Q: What surface of the target, a PepSY domain-containing protein from Alphaproteobacteria, does this minibinder cover?

The target sequence is: MLVIALGLATLGSSIAWSEDSDQAALIKALDGAKLTLWQGIAQVAKGTEVPIEAKYEMVRGKLMLSIYTSAKGFDTAAEDNSFNEYIGDVTTATWTPKKEVFADLKHIARSAQYHALLSMTKVRIPTIIQKASAQGTVLAVREKIRGGRPVFEVMVVQDNAIRPTFYDLATGEPTAG

The starting binder is: SNDDLSPEEKAAAVLLIADLLVPFHKAVEENEEEGSLDSAERAVEAYKKLYKAIKKYSSRKIHKRALELFHVLMNQ

The predicted pose of the binder on its target:
């Protein structure tokens, strides 16, 4: 179990937790990534389809790139929309993601959360990724309410550690959270 | 049209959306903690109410002010 405290560096000091070795494995696996998050987004989010979350993740020992979308964009309510996952091994010469349309209520509820938050702002995920990339390799981006503040949460590799960074949802400006 | 709203109507829309964000946030947090079909259903229902208001009052200025007011409400 990972204690997601305010500082990843403090979590990385605990020998009793396996999260430091999992984090190190993910960071090392990124050396093999053939696409960035925004390149993955550009490949799958065409027409009305818009990104709502993007991340790298380890799935059964493989580095996967996962892009989540709202198929009809932010002007269509969730009940008339589709929430999609595009996931594939990003270390191969060609990224060939498997598309899945979420049908279970748990994934739909989480996707609807992102969809609602993004519906309230002009700020878009590719812009946030571009801003965050100045700080290090961007591992993940999603939207959440953190301490009552609606934010983009962006996980970035800095100094061989995964660190959360935050941007105000409405303005896209950095925030301490 | 949202462009034709009076200052009073804009203020009411800001309050409505901010007020709907509170139960939405709570339902989302409960769903993350509980992870059941019931908590997911409550989160979707809170989403529907919020989204309807977001689209009824689609001005970006209203949305920005609603997000700011919500943050203030959550930190009282």
């Amino acid at each position: 179990m990972l204690v997601i405290a305010l500082g990843l560096a403090t979590l990385g000091s605990s020998i009793a937790w396996s999260e430091d070795s999992d984090q190190a494995a993910l960071i090392k696996a990124l050396d093999g990534a053939k696409l960035t998050l925004w390149q993955g987004i550009a490949q799958v989010a065409k027409g009305t389809e818009v990104p709502i979350e993007a991340k790298y993740e380890m799935v059964r020992g493989k580095l996967m790139l996962s892009i989540y979308t709202s198929a009809k964009g932010f002007d269509t309510a969730a009940e008339d929309n589709s929430f999609n996952e595009y996931i594939g091994d990003v270390t191969t010469a060609t990224w060939t993601p498997k598309k899945e349309v979420f049908a279970d209520l748990k994934h739909i509820a989480r996707s609807a959360q992102y969809h609602a938050l993004l519906s309230m702002t002009k700020v878009r995920i590719p812009t946030i990724i571009q801003k965050a990339s100045a700080q290090g390799t961007v591992l993940a981006v999603r939207e959440k309410i953190r301490g009552g503040r609606p934010v983009f949460e962006v996980m970035v590799v800095q100094d061989n550690a995964i660190r959360p960074t935050f941007y105000d949802l409405a303005t896209g400006e950095p925030t301490a959270g | 049209s949202n462009d034709d709203l009076s200052p009073e109507e804009k203020a009411a829309a800001v309050l409505l959306i901010a007020d709907l964000l509170v139960p939405f946030h709570k339902a989302v947090e409960e769903n993350e903690e509980e992870g059941s079909l019931d908590s997911a259903e409550r989160a979707v229902e809170a989403y529907k109410k919020l989204y309807k208001a977001i689209k009824k009052y689609s001005s970006r200025k209203i949305h920005k002010r609603a997000l700011e007011l919500f943050h203030v409400l959550m930190n009282q």

A: The binder's three helices cover a helical stretch of the target from Leu105 to Met120, flanked by a loop around Asp75 and a patch including Ile145, Gly148 and Pro150. All structures and binding effects here, however plausible, are computed rather than measured. Each substitution is made in the binder and compared with the incumbent, the best design so far.

Q: Tyr51, in the second helix, hydrogen-bonds to the target's backbone at Phe74, Thr76 and Ala77 and rests against its His115. Is predicted binding gained or reduced with Tyr51→Gln?

A: Greatly reduced. Glutamine only grazes the target's His115, Ala116 and Ser119. The backbone hydrogen bonds vanish, as does binder Lys55's salt bridge. Tyrosine probably succeeds by filling space with its ring while its hydroxyl reaches the loop.

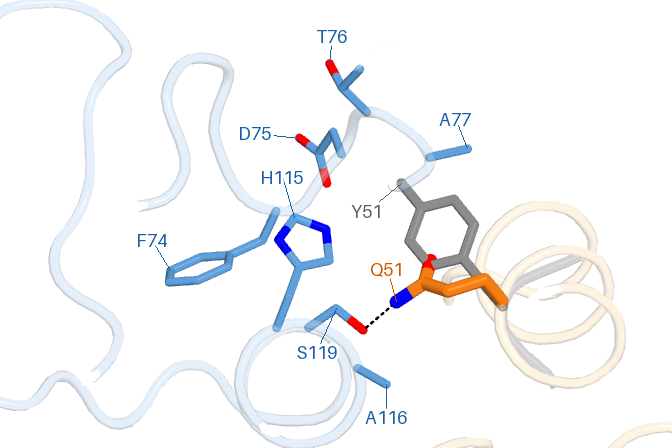
Tyr51→Gln near the target's Phe74, Thr76, Ala77 and His115, with the old side chain gray, the new one orange and target residues blue. Only one of the repeated predictions is pictured each time, with dashes for its possible hydrogen bonds; the text goes by what most predictions agree on, which may be fewer bonds.

Q: His25, in the first helix, leans on the target's Ile145. Would His25→Val be worth keeping for binding purposes?

A: No, predicted binding declines sharply. Valine still meets Ile145, and the second helix even gains contact with the target's Leu105, so the contacts don't explain the loss.

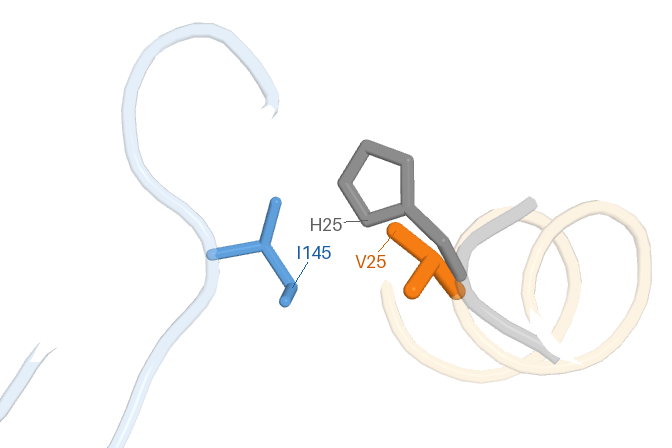
His25→Val beside the target's Ile145.

Q: Lys55, in the second helix, forms a salt bridge with the target's Asp75. Good or bad for binding: Lys55→Arg?

A: Good, the predictions say, and this design becomes the incumbent. Arginine keeps the bridge and also lies against Asp75, its broad guanidinium group perhaps fitting the carboxylate better. Nearby, binder Tyr51 trades its hydrogen bond to the target's Ala77 for contact with Ser119.

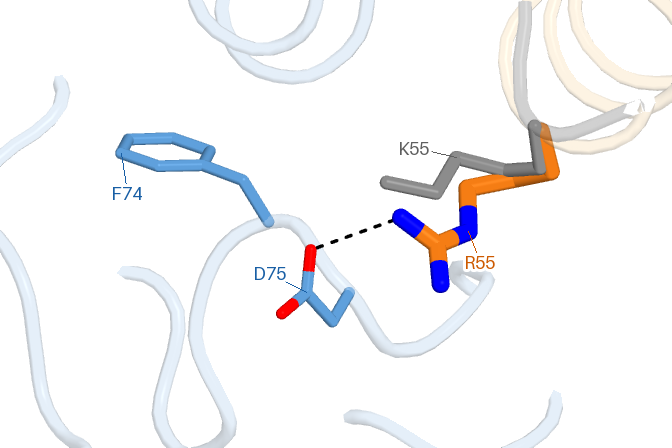
Lys55→Arg with the target's Phe74 and Asp75.

Q: Asn31, in the first helix, just brushes the target's Ala109. Would Asn31→Asp strengthen the binder's grip?

A: No, the modelled grip is far weaker, and no reliable bound arrangement emerges. So light a contact explains little, though a negative charge may be costly beside this nonpolar spot.

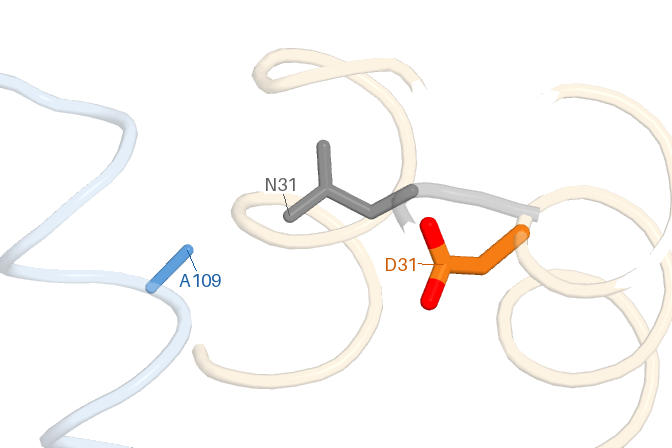
Asn31→Asp overlaid on the incumbent's pose, near the target's Ala109.

Q: Ile54, in the second helix, sits against the target's Ser119 and Met120, and Met74, in the third, against its Gly148. True or false: Ile54→Phe + Met74→Thr would boost affinity.

A: False; predicted affinity falls steeply, and the binder's placement becomes uncertain. Phenylalanine may be too bulky or threonine too short, but their effects can't be separated.

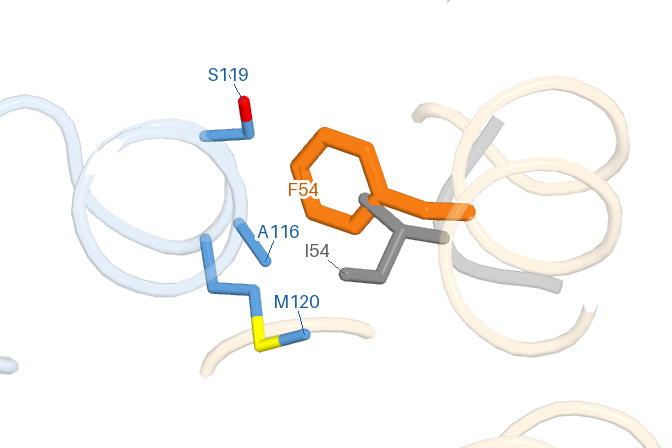
Ile54→Phe among the target's Ala116, Ser119 and Met120.

Q: Lys48, in the second helix, makes glancing contact with the target's Glu79. Does the Lys48→Ile variant hold on as well as before?

A: No, it is predicted to hold much less well. Isoleucine also grazes Glu79, while binder Val44 loses the target's Leu105. Lysine may supply a useful attraction to the glutamate even without a salt bridge.

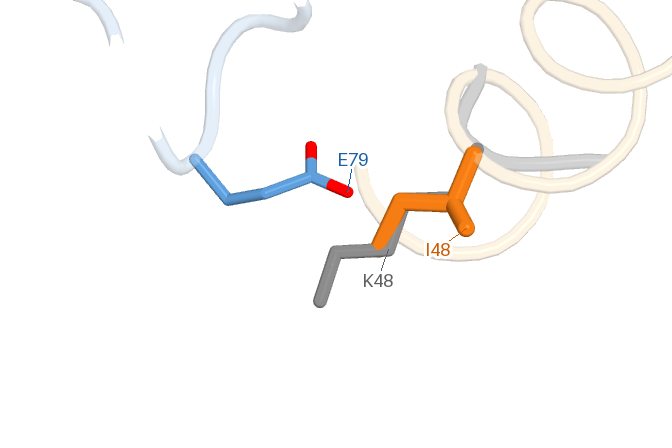
Lys48→Ile near the target's Glu79.

Q: Is binding gained or reduced with Ile54→Gln, replacing the side chain that meets the target's Ser119 and Met120?

A: Reduced by a wide margin in the model. Yet glutamine keeps touching Met120 and hydrogen-bonds to the target's Ser119 and Ala116 backbone. Those bonds may not repay the cost of taking an amide out of water, so a compact hydrophobic residue seems better suited.

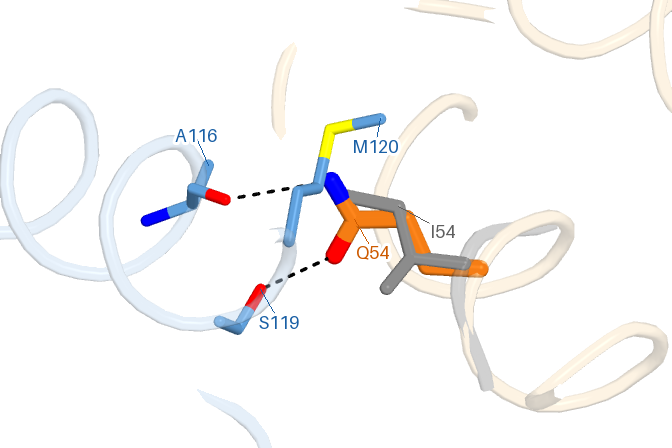
Ile54→Gln with the target's Ala116, Ser119 and Met120.

Q: His71, in the third helix, lies against the target's Gly148 and Arg149, hydrogen-bonding to Arg149 and the glycine's backbone. If His71→Tyr were adopted, would it help binding?

A: Not especially; predicted binding barely changes, and histidine stays. Tyrosine preserves the packing and the bond to Arg149 but drops the one to Gly148, which therefore looks dispensable.

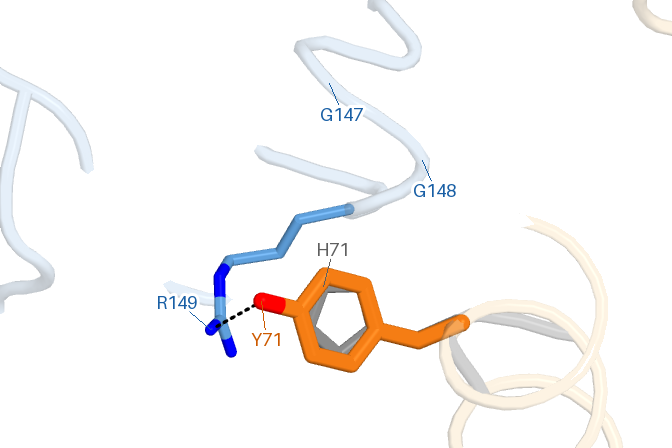
His71→Tyr beside the target's Gly147, Gly148 and Arg149.

Q: Arg55 rests on the target's Asp75 and pairs with its charge. Good or bad for binding: Arg55→Gly?

A: Very bad, by the prediction. Glycine makes no lasting contact with the target, so the salt bridge is gone, and it may also loosen the helix. The order of arginine, lysine, then glycine suggests that a long, positive side chain belongs here.

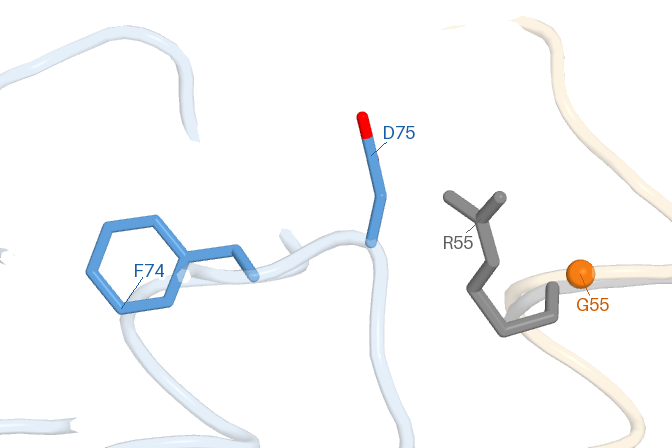
Arg55→Gly near the target's Phe74 and Asp75.

Q: Tyr51 hydrogen-bonds to the target's Phe74 and Thr76 backbone, while Ala66, in the third helix, hardly reaches its Met120. Would Tyr51→Leu + Ala66→Arg strengthen the grip?

A: No, the computed grip weakens drastically, with no dependable pose. Leucine lacks the ring and hydroxyl, echoing the glutamine result, but arginine could also crowd Met120, so neither takes the blame alone.

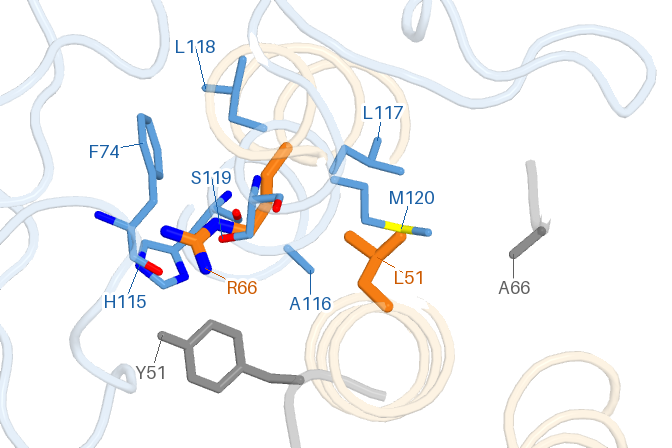
Tyr51→Leu + Ala66→Arg overlaid on the incumbent's pose, with target residues including Phe74, His115 and Met120.

Q: Glu32, in the first helix, skims the target's Gln113. Tyr47, in the second, covers its Ala78, Ala112 and Ala116 and hydrogen-bonds to His115 and the Ala78 backbone. True or false: Glu32→Lys + Tyr47→Arg would raise affinity.

A: False; expected affinity plunges, and the model cannot place the binder with confidence. Putting a charge among those alanines is a plausible cause, though the lysine may contribute.

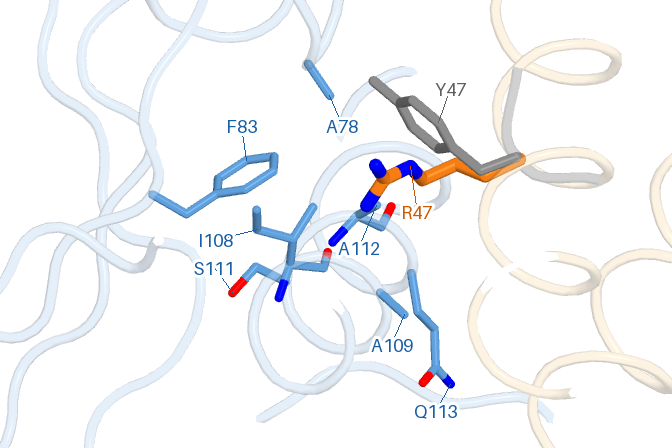
Tyr47→Arg overlaid on the incumbent's pose, near the target's Ala78, Ala109 and Ala112.

Q: Given His71's packing and hydrogen bonds with the target's Gly148 and Arg149, does the His71→Phe variant hold on as well?

A: Yes, about as well in the prediction, so the incumbent stands. Phenylalanine lies against both residues without any hydrogen bond, suggesting that a flat ring is enough.

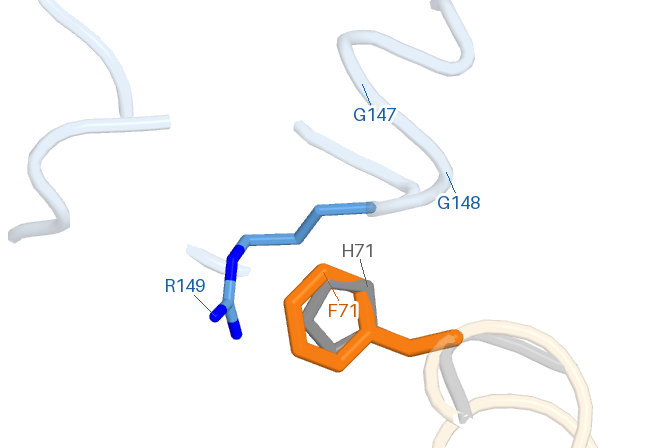
His71→Phe beside the target's Gly147, Gly148 and Arg149.

Q: Glu29, in the first helix, has no consistent target contact, and Leu37, in the second, brushes the target's Leu105 and Lys106. Is binding gained or reduced with Glu29→Lys + Leu37→Glu?

A: Gained, as predicted, and both substitutions join Arg55 in the new incumbent. Binder Lys29 still makes no regular contact, while Glu37 settles against Leu105 and Val44 leaves it. Glutamate may suit the positive charge of the target's nearby Lys106, but no salt bridge appears, and either substitution could be responsible.

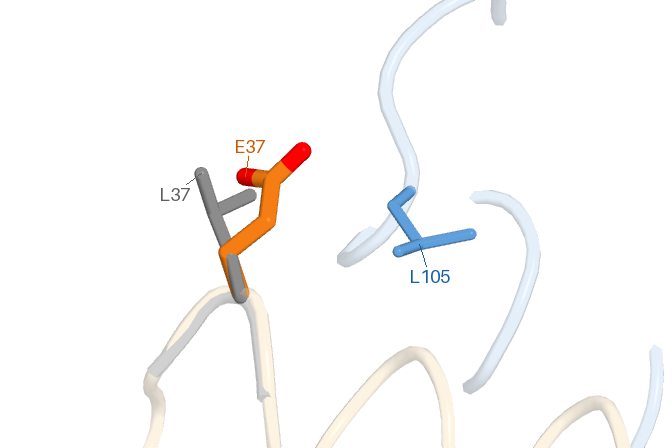
Leu37→Glu beside the target's Leu105.

Q: In this incumbent, His71 touches the target's Gly148 and Arg149 without hydrogen bonds. Would His71→Phe be worth adopting now?

A: Not especially; modelled binding stays level and histidine remains. Phenylalanine makes the same contacts, again implying that these rings are interchangeable.

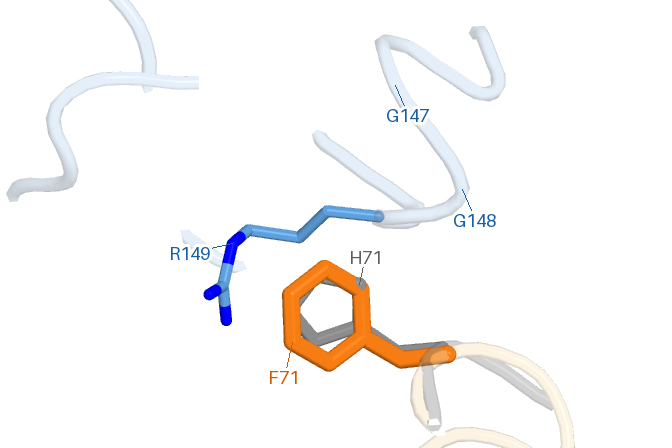
His71→Phe with the target's Gly147, Gly148 and Arg149.

Q: Glu37 rests on the target's Leu105. Good or bad for binding: Glu37→Lys?

A: Bad, according to the prediction. Lysine scarcely reaches Leu105 and may be repelled by the target's Lys106. This favors glutamate over lysine, without showing that glutamate alone produced the earlier gain over leucine.

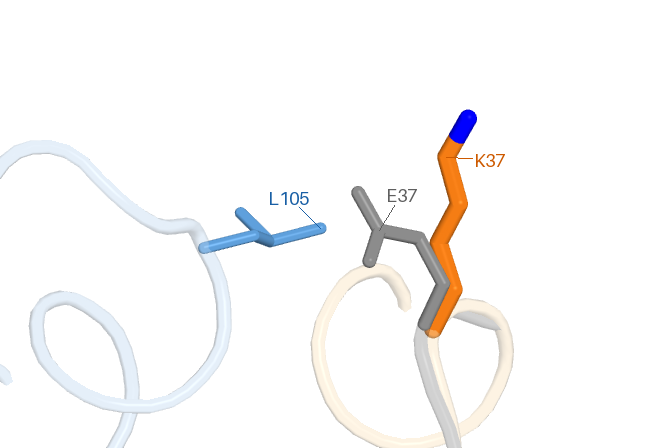
Glu37→Lys beside the target's Leu105.

Q: Leu67, in the third helix, nestles among the target's Met120, Pro150, Leu169 and Ala170. Would Leu67→Ser strengthen the grip?

A: No, it weakens the predicted grip. Serine reaches only Pro150, and binder Phe70 loses its contact with that proline. A small polar residue probably leaves this hydrophobic patch underfilled.

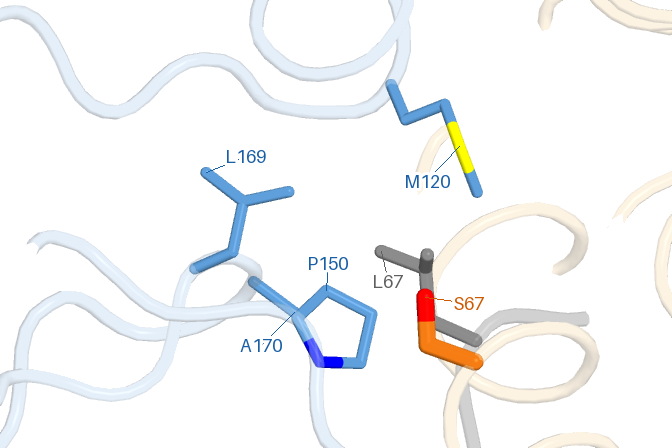
Leu67→Ser among the target's Met120, Pro150, Leu169 and Ala170.

Q: Which design comes out best overall?

A: The one carrying Glu29→Lys + Leu37→Glu + Lys55→Arg. It is predicted to bind far better than the start, with a confidently modelled interface.

Its sequence is: SNDDLSPEEKAAAVLLIADLLVPFHKAVKENEEEGSEDSAERAVEAYKKLYKAIRKYSSRKIHKRALELFHVLMNQ

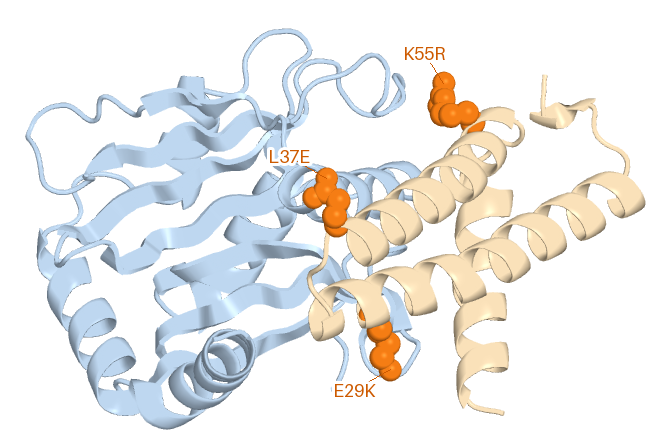
The final complex, with the target pale blue, the binder pale orange and side chains that differ from the start as orange spheres.

Q: What does this target want from a binder?

A: The predictions favor Tyr51 reaching the backbone of the target's loop, arginine at 55 against its Asp75, and hydrophobic Ile54 and Leu67 around its Met120. Tyr47 looks similarly valuable over the target's alanines, though it is never changed alone. They also favor keeping the binder's His25, Asn31 and Lys48, for less clear reasons, and pairing Lys29 with Glu37. At binder position 71, histidine, tyrosine and phenylalanine serve about equally.

They argue against polar replacements at 54 and 67, aspartate at 31, lysine at 37, and removing the positive charges facing the target's Asp75 and Glu79. A new hydrogen bond, as at 54, need not improve predicted binding when it replaces well-placed hydrophobic packing.